User: What is the target?

Expert: It is a CBS domain-containing protein from Ferrimonas, possibly just one domain of it.

User: Where is the site on this sequence? MTRFQKVADYMHPPKVVLAPTQTITDALAIMQQSQAGWAPVVDSRNQLVGVLTEHDLLIDLWCCDYRPSMDLTVQELMQQQVVALSPRDLIRDLAEQICIDVEQVYPTSVMGRATALCSLSLKERVRQSKPAKPHQYPVVENGQLVGTMSRHDLLRALSPLYGESVAKAS

My starting design is a 72-residue minibinder: SMSIEEIVEKVIRLANDLKYEFEYGNNEETFKELLQEFEKYMDELHNRGYESDEISFYYDIVISVIFKKENQ

This is the structural model for those sequences.
């Protein structure tokens, strides 16, 4: 059967959504209360303007100054270069992009033996190449946030198709 | 229950086994079983909220293997 599964078929409503004008203290509290390590940031029109991670918040508040600024806002710390998905994006196209990215960092013939057995070597090569992909993706339609999709969601989407693929490969 | 470290080790081994089975193996049932087990442990890490660049890397390898297998 075809791989016409879409991001819309597997995406979820956002657990937490932040505004760029919220203080970092409020954002951290909201994210911790909801057990969310990642949140999209939208403006008053629900347009996606960034993403914020709990890790970025904690580093800024506690590593650089023991007296965090109560006036710092989400906009000042958020990641503005965000890879977003469309609800109409095909699951197979996302998997294809991941495959292309892996081949650019680690050619398959080189990775099959040495790098599979040495995690430190693999970590070093990943760090010397493209930035790590996000663990979650905001899903936007016409700039508006309509959902989120995690790497876990992508794996779940591909697992049923693996069963079909195994049967076809015989 | 398994510690995070034990689960991470299983994920890494399963990712390597999946890649090996794709490149050199010819047992589709073995590949399916390895993938189901990989998904199980990835689900466990997700449920515990564990994330790392190392896990992301091995996850991407497995996605790449699945995609290539679909397009053989």
């Amino acid at each position: 059967m075809t791989r016409f599964q879409k991001v819309a078929d597997y995406m979820h409503p956002p657990k937490v959504v932040l505004a760029p004008t919220q203080t970092i203290t409020d954002a951290l509290a909201i994210m911790q209360q909801s057990q969310a390590g990642w949140a999209p940031v939208v403006d008053s029109r629900n347009q996606l303007v960034g993403v914020l991670t709990e890790h970025d918040l904690l580093i800024d508040l506690w590593c650089c100054d023991y007296r965090p600024s109560m006036d710092l806002t989400v906009q000042e710390l958020m990641q503005q270069q965000v890879v977003a998905l469309s609800p109409r994006d095909l699951i197979r196209d996302l998997a294809e992009q991941i495959c292309i990215d892996v081949e650019q960092v680690y050619p398959t013939s080189v990775m099959g033996r040495a790098t599979a057995l040495c995690s430190l070597s693999l970590k070093e090569r990943v760090r010397q190449s493209k930035p790590a992909k996000p663990h979650q993706y905001p899903v936007v339609e016409n700039g508006q946030l309509v959902g989120t999709m995690s790497r876990h969601d992508l794996l779940r989407a591909l697992s049923p198709l693996y069963g079909e693929s195994v049967a076809k490969a015989s | 229950s398994m510690s995070i470290e034990e689960i991470v080790e299983k994920v890494i081994r399963l990712a390597n086994d999946l890649k090996y089975e794709f490149e050199y193996g010819n047992n589709e049932e073995t590949f399916k079983e390895l993938l189901q087990e990989f998904e199980k442990y990835m689900d466990e890490l997700h449920n515990r909220g564990y994330e790392s660049d190392e896990i992301s890397f091995y996850y991407d390898i497995v996605i790449s293997v699945i995609f290539k297998k679909e397009n053989q």

Expert: The site spans helical target residues around Ala95 to Glu103 and Arg151 to Leu158, plus nearby loops and strands, mixing hydrophobic and charged side chains. Nothing here is measured: all structures and effects on binding are computed predictions.

User: What do the binder edits Leu35Met, Ser56Glu and Asp60Tyr do?

Expert: Leu35 sits in helix 2, the others in helix 3. The start has no reliable pose, so their contacts are unknown. The mutant ranks lower and is also unplaced, leaving no explanation.

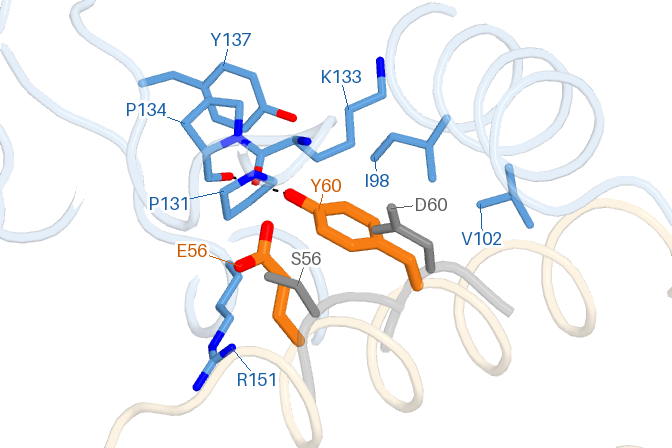
Asp60Tyr and Ser56Glu near target Ile98, Lys133 and Arg151, with old side chains gray, new ones orange and target residues blue. Only one of the repeated predictions is pictured each time, with dashes for its possible hydrogen bonds; a bond that most other predictions lack is treated as absent in the text.

User: And Asp53Val, in helix 3?

Expert: Asp53 has no known partner either. Trading its charge for a hydrophobic branch ranks lower, again without a pose to interpret.

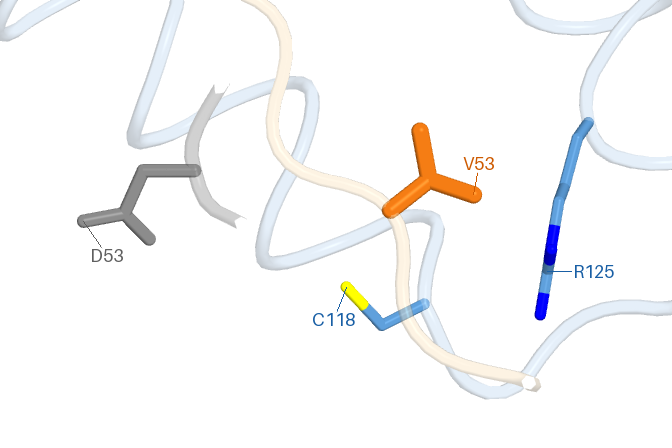
Asp53Val near target Cys118 and Arg125, with the old binder overlaid on the new pose.

User: How about Lys32Arg, Asp60Leu and Ile63Leu?

Expert: Lys32 is in helix 2, the others in helix 3, all without established contacts. This mutant ranks below the start, and its placement remains uncertain.

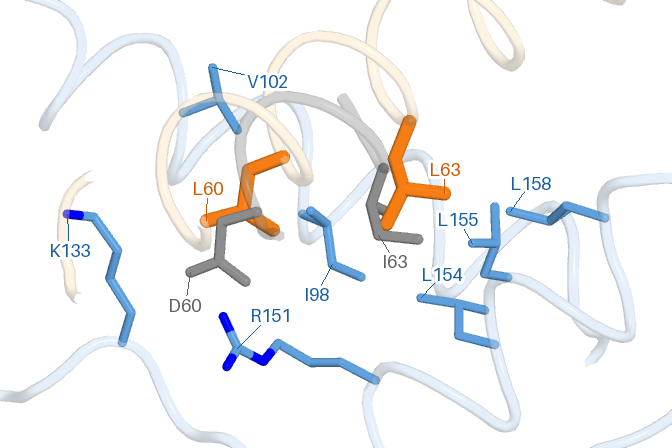
Ile63Leu and Asp60Leu near target Ile98, Arg151 and Leu155.

User: What about Lys32Arg with Asp43Ser?

Expert: Neither helix 2 residue has a known partner. The pair ranks higher and becomes the current lead, with a credible pose. Arg32 rests against target Tyr162 and Ser43 grazes target His152. Arginine's flat end can suit an aromatic ring, but neither edit is isolated.

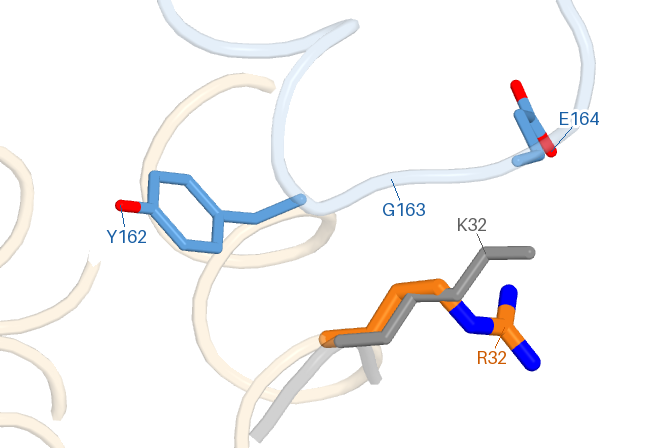
Lys32Arg near target Tyr162 and Glu164.

User: What happens with Ser56Asp and Phe67Gln?

Expert: In helix 3, Ser56 makes a backbone hydrogen bond to target Arg151, while Phe67 lies against target Ala95, Glu96 and Cys99. The mutant ranks lower and has no dependable pose. Glutamine may cover that patch less well than a ring, though Asp56 could also be responsible.

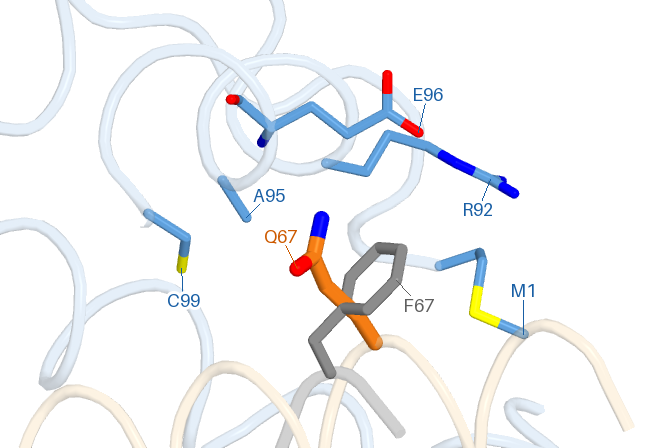
Phe67Gln near target Ala95, Glu96 and Cys99.

User: And Tyr59Phe alone?

Expert: Tyr59, in helix 3, leans on target Arg151 and hydrogen-bonds to its backbone. Removing the hydroxyl ranks lower. The binder shifts, and Phe59 meets target Arg151, Leu154 and Leu155. The added packing apparently fails to repay the lost bond.

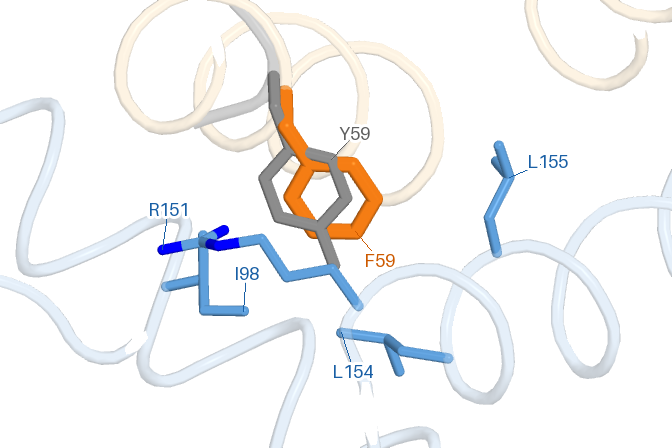
Tyr59Phe near target Arg151, Leu154 and Leu155.

User: What about Glu23Leu, Tyr24Trp and Lys68Arg?

Expert: The first two, in helix 1, make no lasting target contact. Lys68, in helix 3, touches target Cys99 and forms a salt bridge with target Glu103. The mutant ranks far lower, with no trustworthy pose. Arginine keeps the charge, so the cause might be its shape or the helix 1 edits.

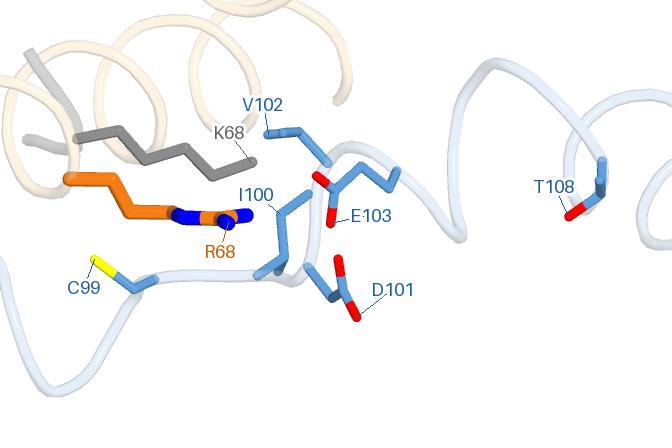
Lys68Arg near target Cys99 and Glu103.

User: How do Phe57Asp, Tyr59Phe and Phe67Trp fare?

Expert: Phe57, also in helix 3, has no consistent partner, Tyr59 bonds to target Arg151, and Phe67 covers target Ala95, Glu96 and Cys99. Together they rank lower. In a shifted pose, Asp57 forms a salt bridge with target Lys133 and Trp67 covers the same patch. Phe59 again lacks the hydrogen bond, a plausible contributor.

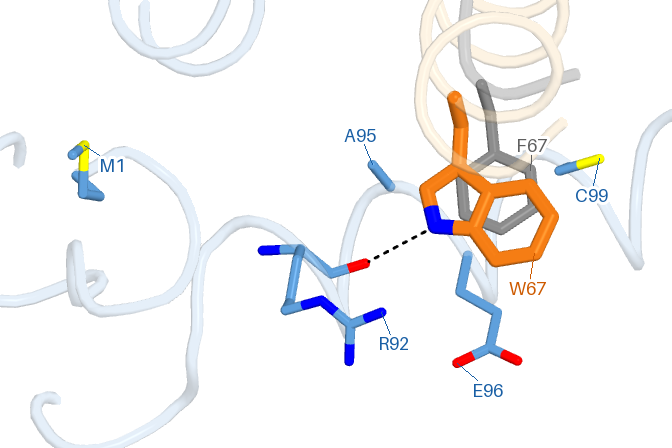
Phe67Trp near target Ala95, Glu96 and Cys99.

User: And His46Tyr, Glu51His and Glu70Gln?

Expert: His46, in helix 2, contacts target His152, and the loop residue Glu51 contacts target His135. Glu70, in helix 3, brushes target Leu161 and Tyr162. The mutant ranks higher, making it the current lead. Tyr46 spans target Ser150 and His152, His51 stays on target His135, and Gln70 also brushes target Leu158. A larger ring and a neutral amide beside leucines may help, but the credit cannot be divided.

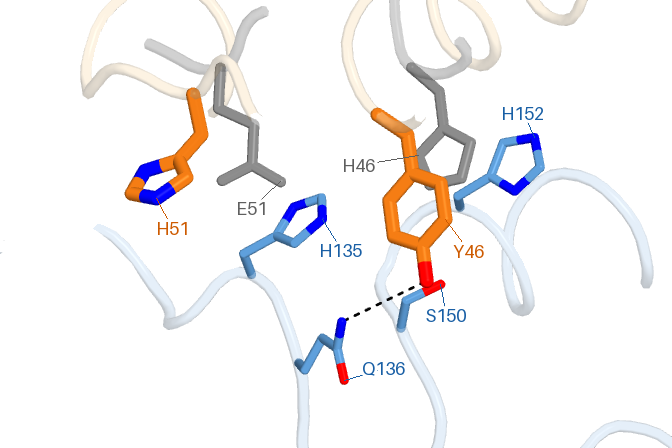
His46Tyr and Glu51His near target His135, Ser150 and His152.

User: What about Arg32Lys, Met42Ala and His51Glu?

Expert: Arg32 rests on target Tyr162, Met42 in helix 2 on target Leu155, and His51 on target His135. This combination ranks higher and is now the current lead. Lys32 has no stable contact, Ala42 skims target His152, and Glu51 hydrogen-bonds to target Gln136. The binder shifts, and its Asp53 bonds to target His135. The smaller alanine may permit this reseating, though all three edits arrive together.

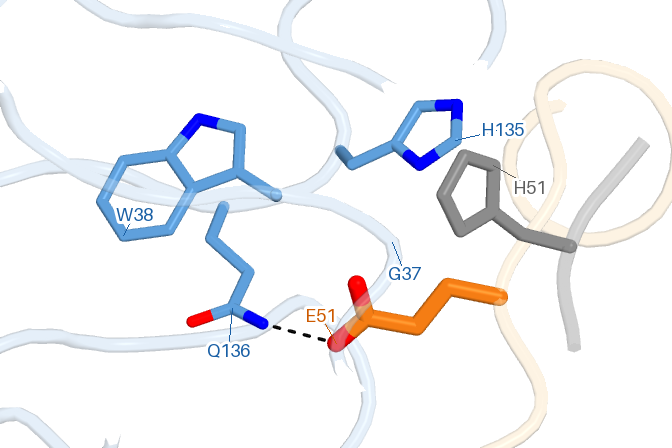
His51Glu near target His135 and Gln136.

User: Does Asn47Asp matter?

Expert: Asn47, in helix 2, has no regular target contact. The mutant ranks about level, so the current lead stays. Asp47 also finds no partner, which probably explains the tolerance.

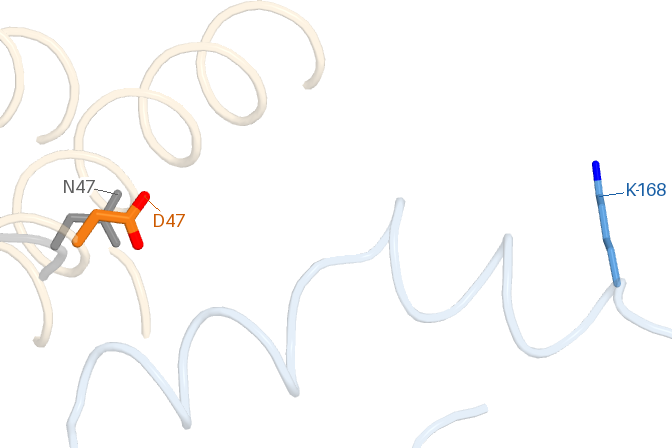
Asn47Asp near target Lys168.

User: And Phe38Tyr?

Expert: Phe38, in helix 2, nestles against target Leu155 and Tyr162. Adding the hydroxyl ranks lower. Tyr38 keeps only target Leu155, which binder Tyr59 and Val62 no longer reach. The polar addition seems to disturb a hydrophobic cluster.

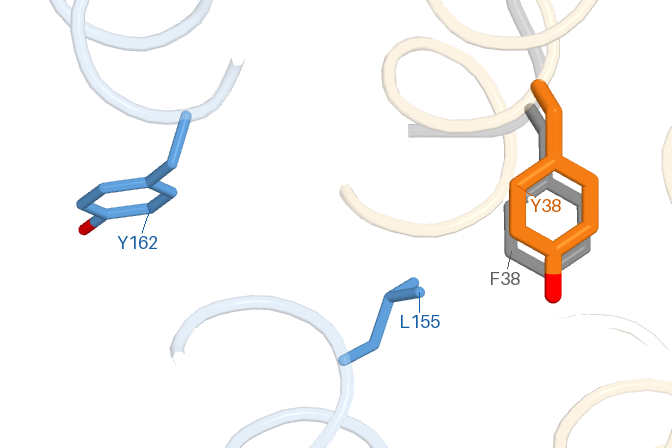
Phe38Tyr near target Leu155 and Tyr162.

User: What about Phe38Tyr with Gly49Ala and Ile63Thr?

Expert: Phe38 contacts target Leu155 and Tyr162, and the loop residue Gly49 grazes target Gln35. Ile63 sits among target Ala95, Ile98, Leu154, Leu155 and Leu158. The ranking is far lower, and no reliable pose remains. Beyond the cost of Tyr38, small polar threonine probably suits that hydrophobic pocket poorly, and alanine may strain the loop.

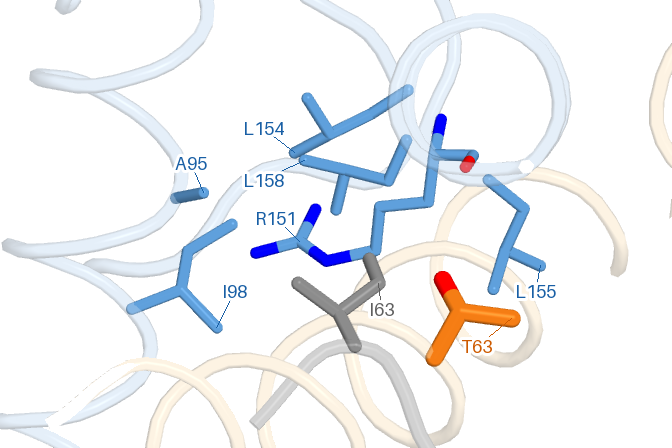
Ile63Thr near target Ile98, Leu154 and Leu158, with the mutant overlaid on the earlier pose.

User: How about Phe38Ile, Glu51Ser and Asp60Gln?

Expert: Phe38 lies on target Leu155 and Tyr162, and Glu51 bonds to target Gln136. Asp60 touches target Ile98 and forms salt bridges with target Lys133 and Arg151. This mutant ranks far lower and cannot be placed with confidence. It gives up a ring, a long polar side chain and a paired charge, and any of these could matter.

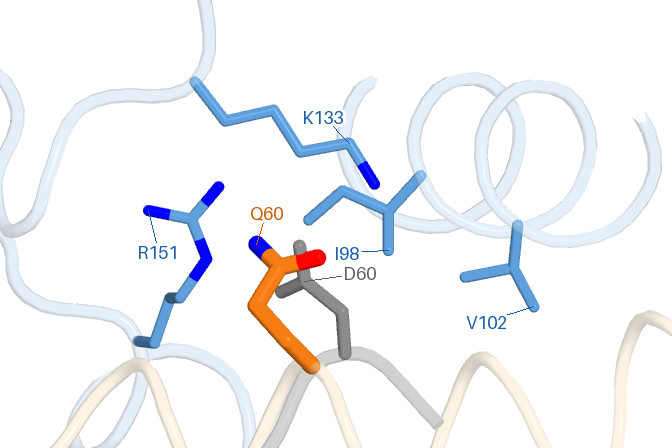
Asp60Gln near target Lys133 and Arg151, with the mutant overlaid on the earlier pose.

User: And Tyr20Arg, Ala42Val and Asp60Asn?

Expert: Tyr20, in helix 1, has no persistent target contact, Ala42 skims target His152, and Asp60 pairs with target Lys133 and Arg151. These edits rank far lower, leaving the pose uncertain. Asparagine resembles aspartate but cannot form salt bridges, a likely cost, though the other edits may contribute.

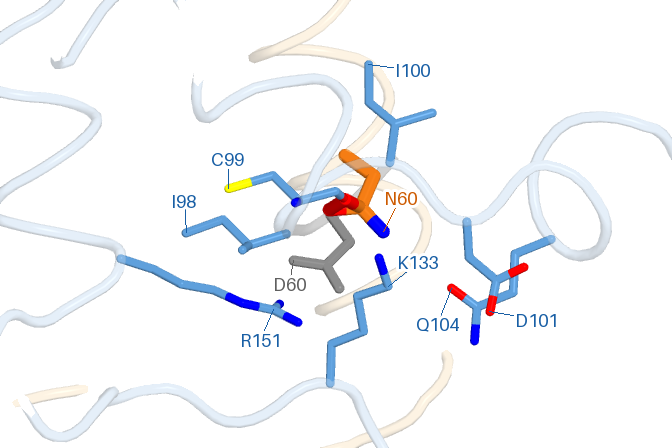
Asp60Asn near target Ile98, Lys133 and Arg151.

User: What does Ser43Asp do?

Expert: Ser43 makes only light contact with target His152. Restoring aspartate ranks higher and gives a new current lead. Asp43 hydrogen-bonds to that histidine, and binder Glu39 gains a bond to target Ser159. The carboxylate probably reaches where serine falls short. Its earlier removal came with Lys32Arg, in a different background.

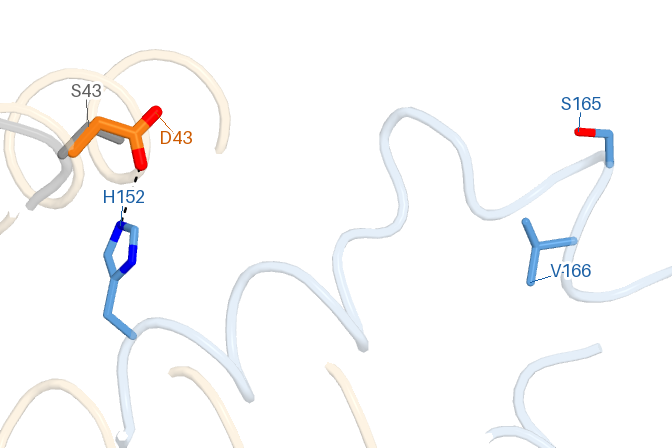
Ser43Asp near target His152.

User: Which design is best overall?

Expert: This current lead, which ranks far higher than the start and has a confident predicted interface: SMSIEEIVEKVIRLANDLKYEFEYGNNEETFKELLQEFEKYADELYNRGYESDEISFYYDIVISVIFKKQNQ

With positions 32, 43 and 51 reverted, only Met42Ala, His46Tyr and Glu70Gln remain.

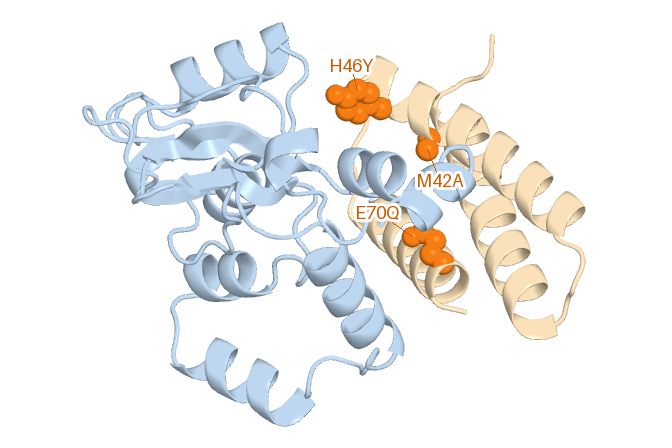
The final complex, with the target pale blue, the binder pale orange and side chains that differ from the start as orange spheres.

User: What does this target want from a binder?

Expert: The predictions favor a hydrophobic center on helices 2 and 3. Binder Ile63 fills the pocket around target Ile98, Leu154 and Leu158, Phe38 and Tyr59 meet target Leu155, and Phe67 covers target Ala95 and Cys99.

Around it, they favor matched polar groups: binder Asp60 for target Lys133 and Arg151, Lys68 for target Glu103, Glu51 for target Gln136, and Asp43 beside Tyr46 for target His152. Small Ala42 and neutral Gln70 complete the favored set, though neither is tested alone.

Single edits argue against adding a hydroxyl at binder position 38 or removing the one at 59. Combined edits suggest, less firmly, avoiding a neutral residue at 60 or polar ones at 63 and 67.